Mutating a nanobody against a Bacillales methyltransferase

Our target was a class I SAM-dependent methyltransferase from Bacillales, possibly a single domain of the full protein.

Target sequence: MEKVTIPDFLESNQQQWDEEYKSNAWDYLSDITEYARYSVVYGYIRKFIGTEGILDMGCGTGILFDMLLDSEKQGYTGIDLSQEAIKVASAKSSLNQFHCGDINHYVPAKKYDVIVFNESLHYVPNTPQKLLDYSNYLTPHGVIISSLYSHKNKEDLAYMMIENKVTEMDQCKDFEVMDKVSVFNHHAELKWYVHLLKRKHTDL

The binder was a nanobody, numbered here sequentially along its chain.

Starting sequence: QVQLVESGGGLVQVGGSLRLSCVVSGSIFSLYSVGWYRQAPGKRREMVADIVSTGITKYAGSVKGRFTISRDNAKKTSYLQMNNVKPEDTGVYYCRLGGYRDYWGQGTQVTVSS

This is the structural model for those sequences.
Amino acid sequence: MEKVTIPDFLESNQQQWDEEYKSNAWDYLSDITEYARYSVVYGYIRKFIGTEGILDMGCGTGILFDMLLDSEKQGYTGIDLSQEAIKVASAKSSLNQFHCGDINHYVPAKKYDVIVFNESLHYVPNTPQKLLDYSNYLTPHGVIISSLYSHKNKEDLAYMMIENKVTEMDQCKDFEVMDKVSVFNHHAELKWYVHLLKRKHTDL
Amino acid sequence: QVQLVESGGGLVQVGGSLRLSCVVSGSIFSLYSVGWYRQAPGKRREMVADIVSTGITKYAGSVKGRFTISRDNAKKTSYLQMNNVKPEDTGVYYCRLGGYRDYWGQGTQVTVSS
Repeated sequence: MEKVTIPDFLESNQQQWDEEYKSNAWDYLSDITEYARYSVVYGYIRKFIGTEGILDMGCGTGILFDMLLDSEKQGYTGIDLSQEAIKVASAKSSLNQFHCGDINHYVPAKKYDVIVFNESLHYVPNTPQKLLDYSNYLTPHGVIISSLYSHKNKEDLAYMMIENKVTEMDQCKDFEVMDKVSVFNHHAELKWYVHLLKRKHTDL
Repeated sequence: QVQLVESGGGLVQVGGSLRLSCVVSGSIFSLYSVGWYRQAPGKRREMVADIVSTGITKYAGSVKGRFTISRDNAKKTSYLQMNNVKPEDTGVYYCRLGGYRDYWGQGTQVTVSS
């Protein structure tokens, strides 16, 4: 009898993502049922955005970009593994702001006031270490914002994986959890965890 | 896009057997629960059987001991073996995948005749 192992992350690759975007598998992300969660993420962005802008890791077709004010768009950078998603997103801006890249291998080119993982940490092994690595690209007052869907069936491996990641973020010694909220859509019965994280200072 | 395609429905005599299949595409099938629901005319859709990604099964009381749910993760397929069928088993049988959203098939008709 083989033991059931909770995965640390979902495996994915560019070809799989390109096929999903070509088939419109992610079109529902613009539905009203998703809007409350995006609004919470945007609210934190507005609170912390400064002159160094936003890095959006897993930007998809640019739904978060669409919500930004023109002044906020100027400092936005979006990264997604899917070339098809980036093609759609890039049409939204005359600035070269959207790039194809792997969240697990991407190295930011500069520091940002806000780094966003909007439904993208599912694909990241060792979430605490990855968040620490990205935190080196935060400005001194910068924050990380994460949104993670809480799956409905508590007996599924997908549910357990996300709960483990949420627990890891709650307990990560390198970050202060400045805020944590849950967004629950009653009609669709969808739930998300949203974390606002700030890197702790080390006394040296 | 996630698609669920049911097959194997049809006419079956009381006491007979039928096997339904649900093939899933466009999803990470092995991480999510898959289940079978049914809807008789004028009634709400009800759970018949469910199998979670860890292999635990659940059954409606009315089908326990007669129906068996299984899954083949390599084929992204769920099966519902219906044995000793009764007239009250008549209805449209829907496959459900419980991922980020609930995904539903279009259904397959099962009609139990005397």

The site combined the target's N-terminal loops and helices, roughly V4 to Y28, with the stretch from Y149 to M161 and the strand residue L190. Every structure, and every verdict on binding, came from computation rather than measurement. In each round, a script mutated the best design so far, which I will call the template.

Round 1. We began in CDR1 with G26→L and I28→Y. The starting design had no reliable pose, so the old residues had no contacts to describe. This binder was predicted to bind far more strongly and became the template. Its Y28 lay against target L10, E11 and Y123 and hydrogen-bonded to Q16 and the E11 backbone, while L26 found no steady partner. Either mutation, or both, could have settled the pose.

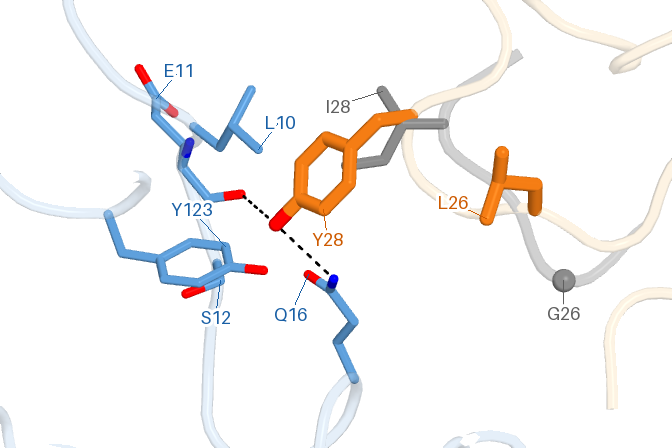
G26→L and I28→Y near target L10, E11, Q16 and Y123, with old side chains gray, new ones orange and target residues blue. Throughout, dashed lines are the polar contacts of just the one model drawn; only those that persist from model to model count as bonds in the text.

Round 2. Next came S27→T and Y32→N in CDR1, with G98→L and Y103→W in CDR3. S27 had hydrogen-bonded to target E20, Y32 had rested against H151 and A158, G98 had grazed D156, and Y103 had no steady contact. The computed verdict was a probable improvement, and we kept all four. T27 held the E20 bond and added contact with Q16, N32 touched H151, and W103 remained unpartnered. L98 met target K152 and N153, and binder G99 gained a backbone bond to K152. A closer CDR3 fit may have helped, though no mutation was isolated.

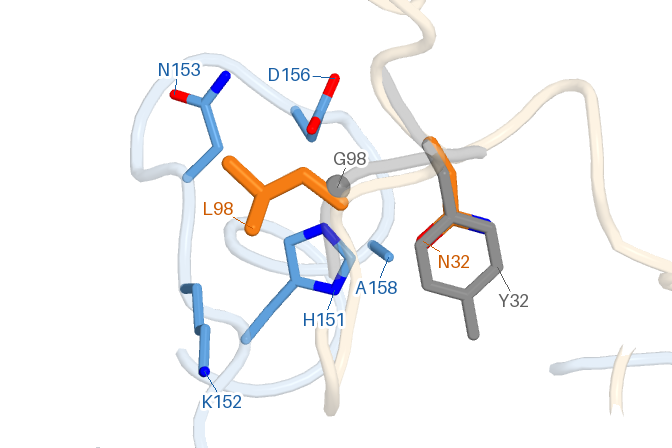
Y32→N and G98→L beside target H151, K152, N153, D156 and A158.

Round 3. In CDR2, K58→L replaced a lysine that formed a salt bridge with target E155. With this mutation, engagement was expected to be impaired, so the template stood. L58 made no steady contact, and losing the charge pair was the likely cost.

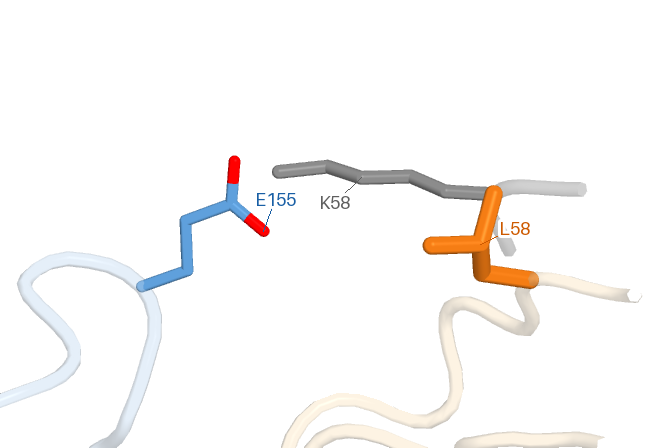
K58→L beside target E155.

Round 4. Also in CDR2, we tried S53→N. The serine had hydrogen-bonded to target D156 and the L157 backbone, and nestled against L157. The binder's predicted rank fell far below the template's. N53 still touched L157 but lost the hydrogen bonds, and binder Y28 lost contacts too. Asparagine is polar, but was probably too long to reproduce the small hydroxyl's geometry.

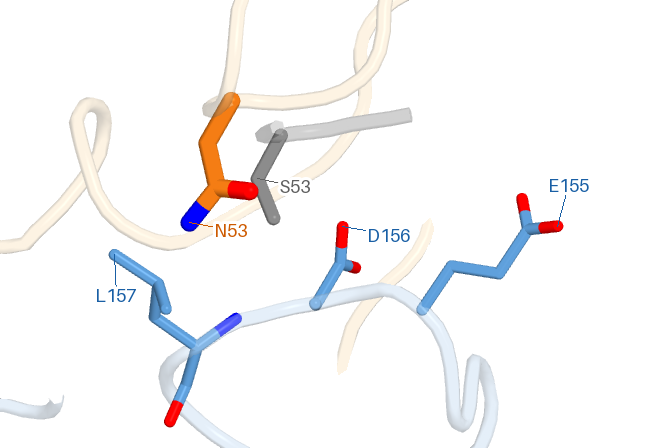
S53→N beside target E155, D156 and L157.

Round 5. Y28→T replaced the binder tyrosine that touched target L10 and Y123 and bonded to E11 and Q16. Modelled binding was weaker, and the tyrosine stayed. T28 kept only the L10 contact. Perhaps a short polar side chain suited that hydrophobic neighbor poorly.

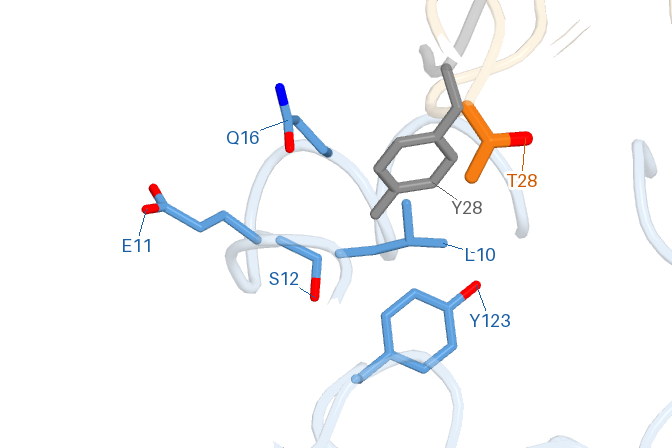
Y28→T near target L10, E11, Q16 and Y123.

Round 6. Here we examined S53→I with Y100→I. S53 had bonded to target D156 and L157. Y100, in CDR3, had lain against target Y28, E34, Y149, L190 and W192, hydrogen-bonding to E34 and W192. Predicted binding was greatly diminished, and we kept neither. No reliable pose emerged. Given round 4, losing S53 was a plausible cause, but I100 could have contributed.

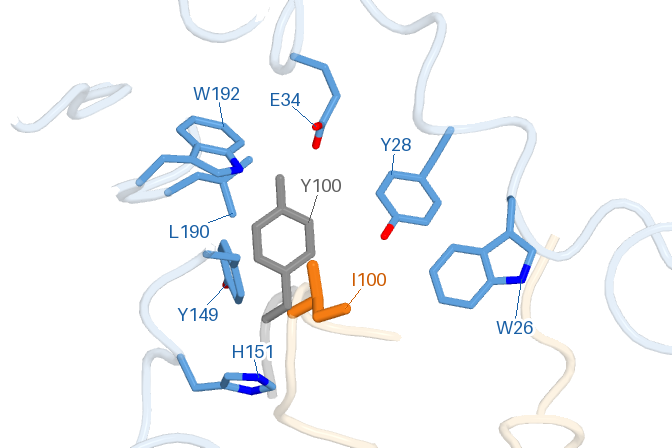
Y100→I near target W26, Y28, E34, Y149, L190 and W192.

Round 7. We evaluated Y28→I, restoring the binder's original residue in place of the tyrosine that reached target L10, E11, Q16 and Y123. This binder was predicted to bind about as strongly as the template, which stayed. I28 touched only L10. The tyrosine's hydrogen bonds therefore seemed dispensable here, hinting that G26→L had mattered in round 1.

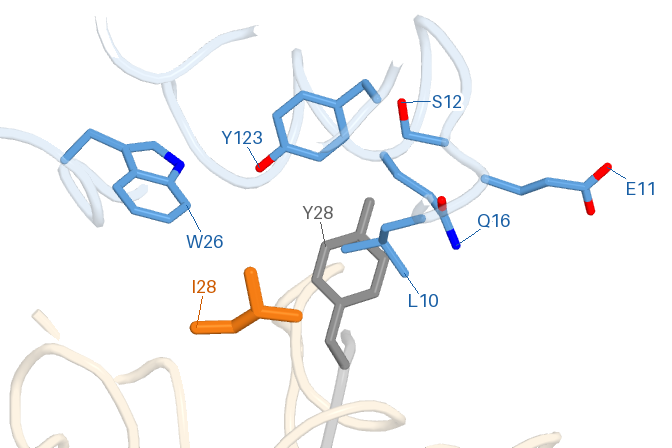
Y28→I near target L10, E11, Q16 and Y123.

Round 8. Y100→F removed the hydroxyl from the tyrosine that bonded to target E34 and W192. Computationally, this was a probable wash, and the template was unchanged. F100 settled against target W26 and H151 instead, with a backbone bond to Y149. The new contacts may have offset those lost.

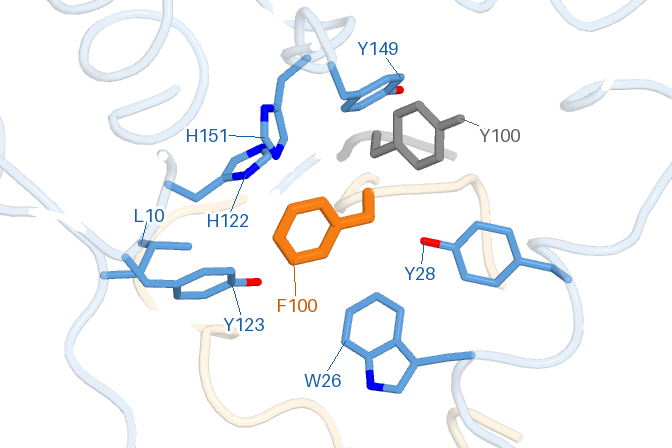
Y100→F near target W26, Y28, Y149 and H151.

Round 9. Y28→P put proline in place of the binder tyrosine beside target L10, E11, Q16 and Y123. Engagement was expected to be roughly preserved, and we kept the template. P28 only brushed L10, while binder Q3 picked up target S23 and A25. The position seemed to tolerate nonpolar replacements, though contacts alone did not explain why proline fared better than threonine.

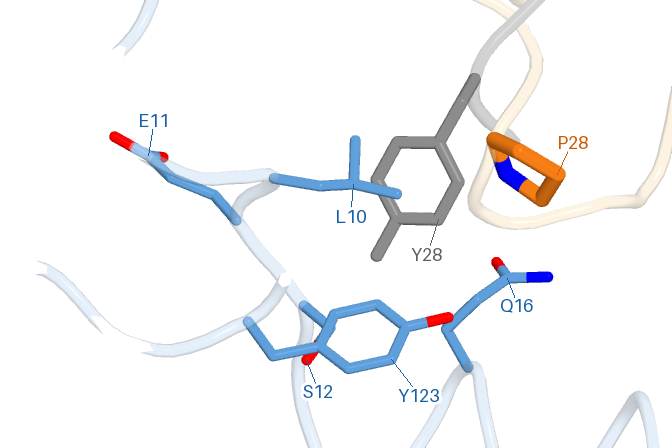
Y28→P near target L10, E11, Q16 and Y123.

Round 10. We paired L31→W in CDR1 with T54→D in CDR2. L31 had touched target P7, L157 and A158, with a backbone bond to A158, and T54 had touched L157. The binder was predicted to rank below the template, so both were dropped. W31 added contact with L10 but lost the backbone bond, and D54 traded L157 for V4. Either bulk or a charge among hydrophobic residues could have been responsible.

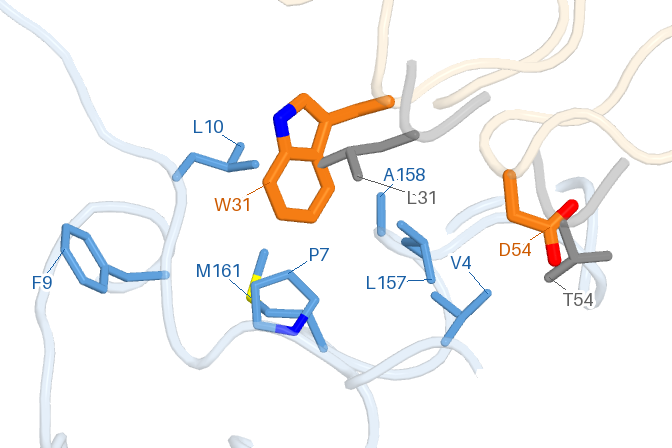
L31→W and T54→D near target V4, P7, L10, L157 and A158.

Round 11. Y100→T shortened the residue that spanned target Y28, E34, Y149, L190 and W192. Modelled binding was stronger, giving us a new template. T100 hydrogen-bonded to target Y28 and touched Y149, and the pose shifted. In the framework, binder Q1 gave up backbone bonds to target N24 and A25, while Q3 engaged S23 and A25. A small polar residue may have allowed better seating than either aromatic ring.

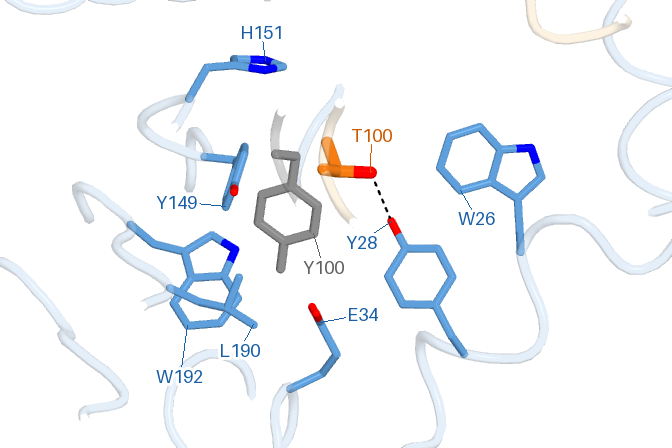
Y100→T near target Y28, E34, Y149, L190 and W192.

Round 12. Here we examined V52→L in CDR2, where valine sat against target E155 and D156. Predicted binding was diminished, and the valine stayed. L52 touched only E155, suggesting that the longer side chain fitted this loop less snugly.

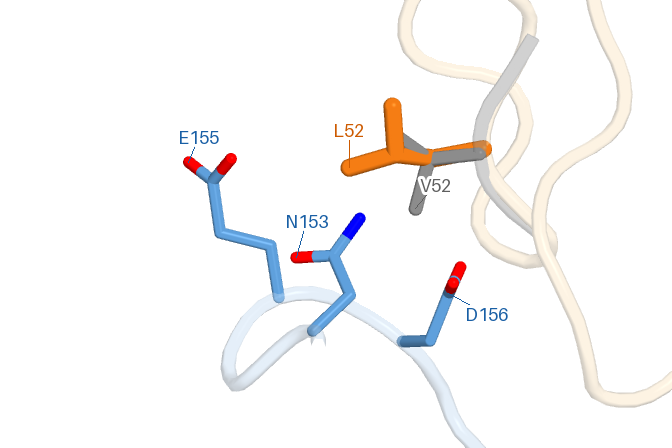
V52→L beside target N153, E155 and D156.

Round 13. We evaluated L26→F, at a binder leucine that now leaned on target E20. This binder was predicted to bind more weakly and was set aside. F26 had no steady contact, and binder Q3 lost its hold on target S23 and A25. The rigid ring perhaps could not lie along the glutamate as leucine had.

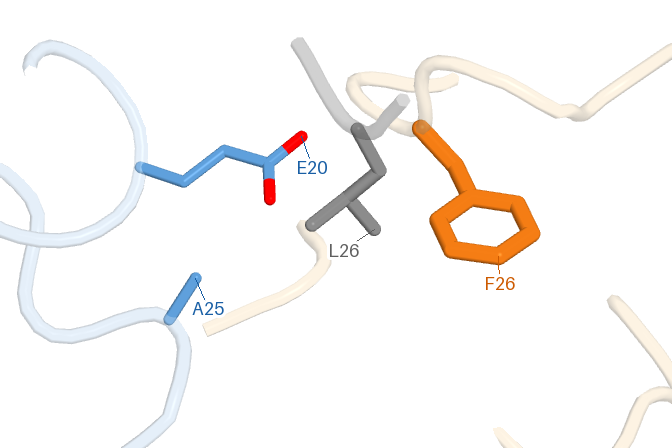
L26→F near target E20 and A25.

Round 14. S33→G removed a CDR1 side chain that hydrogen-bonded to target N153 and D156. The computed verdict was a probable impairment, and a large one, so the serine stayed. G33 retained only the backbone bond to D156, and binder V52 lost its contact with that aspartate. The hydroxyl had probably anchored the binder to this loop, and glycine may also have loosened CDR1.

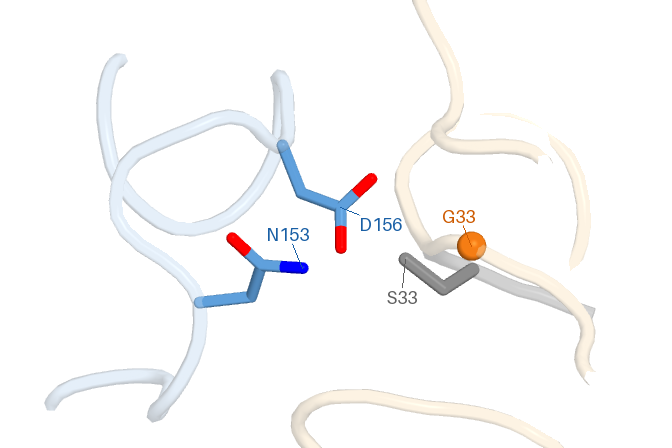
S33→G beside target N153 and D156.

Round 15. L26→G and W103→Y restored two starting residues. L26 had touched target E20, and W103 had come to rest against target Y28. Engagement was expected to be severely impaired, and the template stood. The model gave no dependable pose. This fitted a role for L26 in packing or in shaping CDR1, but the tryptophan's share could not be separated.

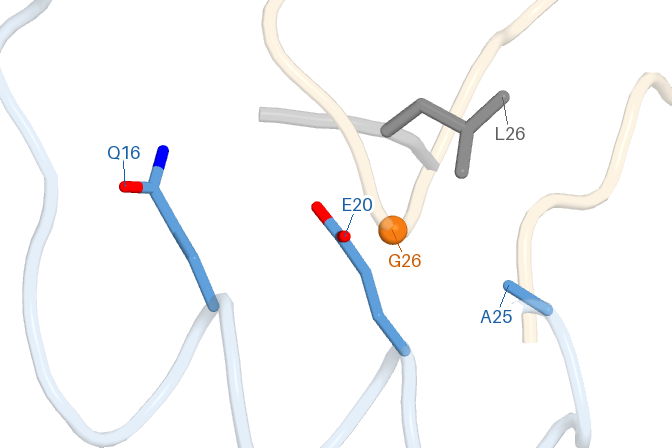
L26→G, overlaid on the template's pose, near target Q16, E20 and A25.

Round 16. We combined L31→R with S53→L. L31 had lain among target P7, L10, L157, A158 and M161, with backbone bonds to L157 and A158, while S53 had bonded to D156 and L157. The predicted rank fell far below the template's, and neither was kept. There was no trustworthy pose. Placing a charge in a hydrophobic patch and removing the serine hydroxyl were both plausible causes.

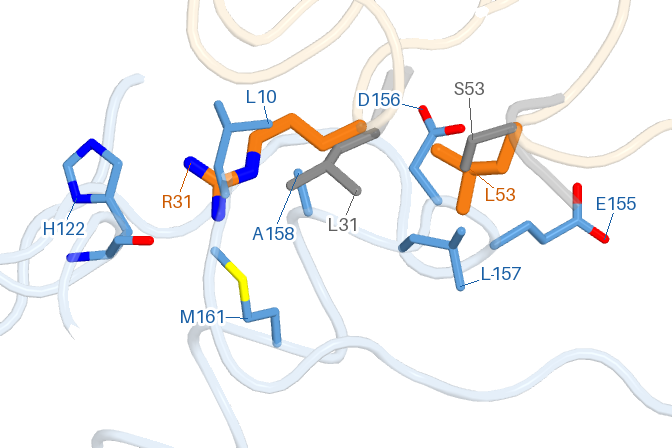
L31→R and S53→L, overlaid on the template's pose, near target L10, D156, L157, A158 and M161.

Round 17. In CDR3, R101→K exchanged an arginine that lay against target Y28. Modelled binding was stronger, and we adopted it. K101 touched the same tyrosine, and binder L98 gained contact with target K152. The slimmer side chain may have let the loop settle, though the contacts explained little.

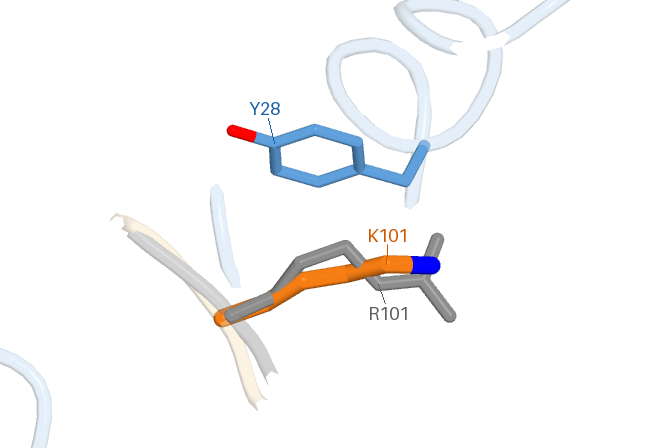
R101→K beside target Y28.

That design was the best overall, predicted to bind far better than the start and with a confidently modelled interface. It carried G26→L, S27→T, I28→Y, Y32→N, G98→L, Y100→T, R101→K and Y103→W.

Final sequence: QVQLVESGGGLVQVGGSLRLSCVVSLTYFSLNSVGWYRQAPGKRREMVADIVSTGITKYAGSVKGRFTISRDNAKKTSYLQMNNVKPEDTGVYYCRLLGTKDWWGQGTQVTVSS

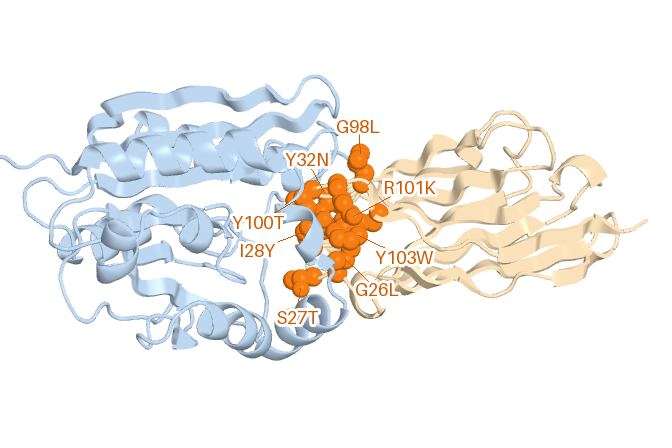
The final complex, with the target pale blue, the binder pale orange and side chains that differ from the start as orange spheres.

So what did this target want? Above all, the predictions favored small hydroxyl side chains at binder positions 33 and 53, hydrogen-bonding to the target loop around D156. Beside them, they preferred compact valine at 52 and lysine at 58, although its salt bridge to target E155 was not evident in the final model. Binder L31 filled the hydrophobic patch of target L10, L157, A158 and M161, with T54 alongside.

Toward the target's N-terminus, the models favored binder L26 and T27 against E20, while position 28 accepted tyrosine, isoleucine or proline. In CDR3, they favored threonine at 100 and lysine at 101, which joined W103 around target Y28.

The predictions argued against glycine at 33, anything larger than serine at 53, leucine at 52 or 58, phenylalanine at 26 and threonine at 28. They also discouraged tryptophan or arginine at 31, aspartate at 54 and glycine at 26, though those were tested only alongside other mutations.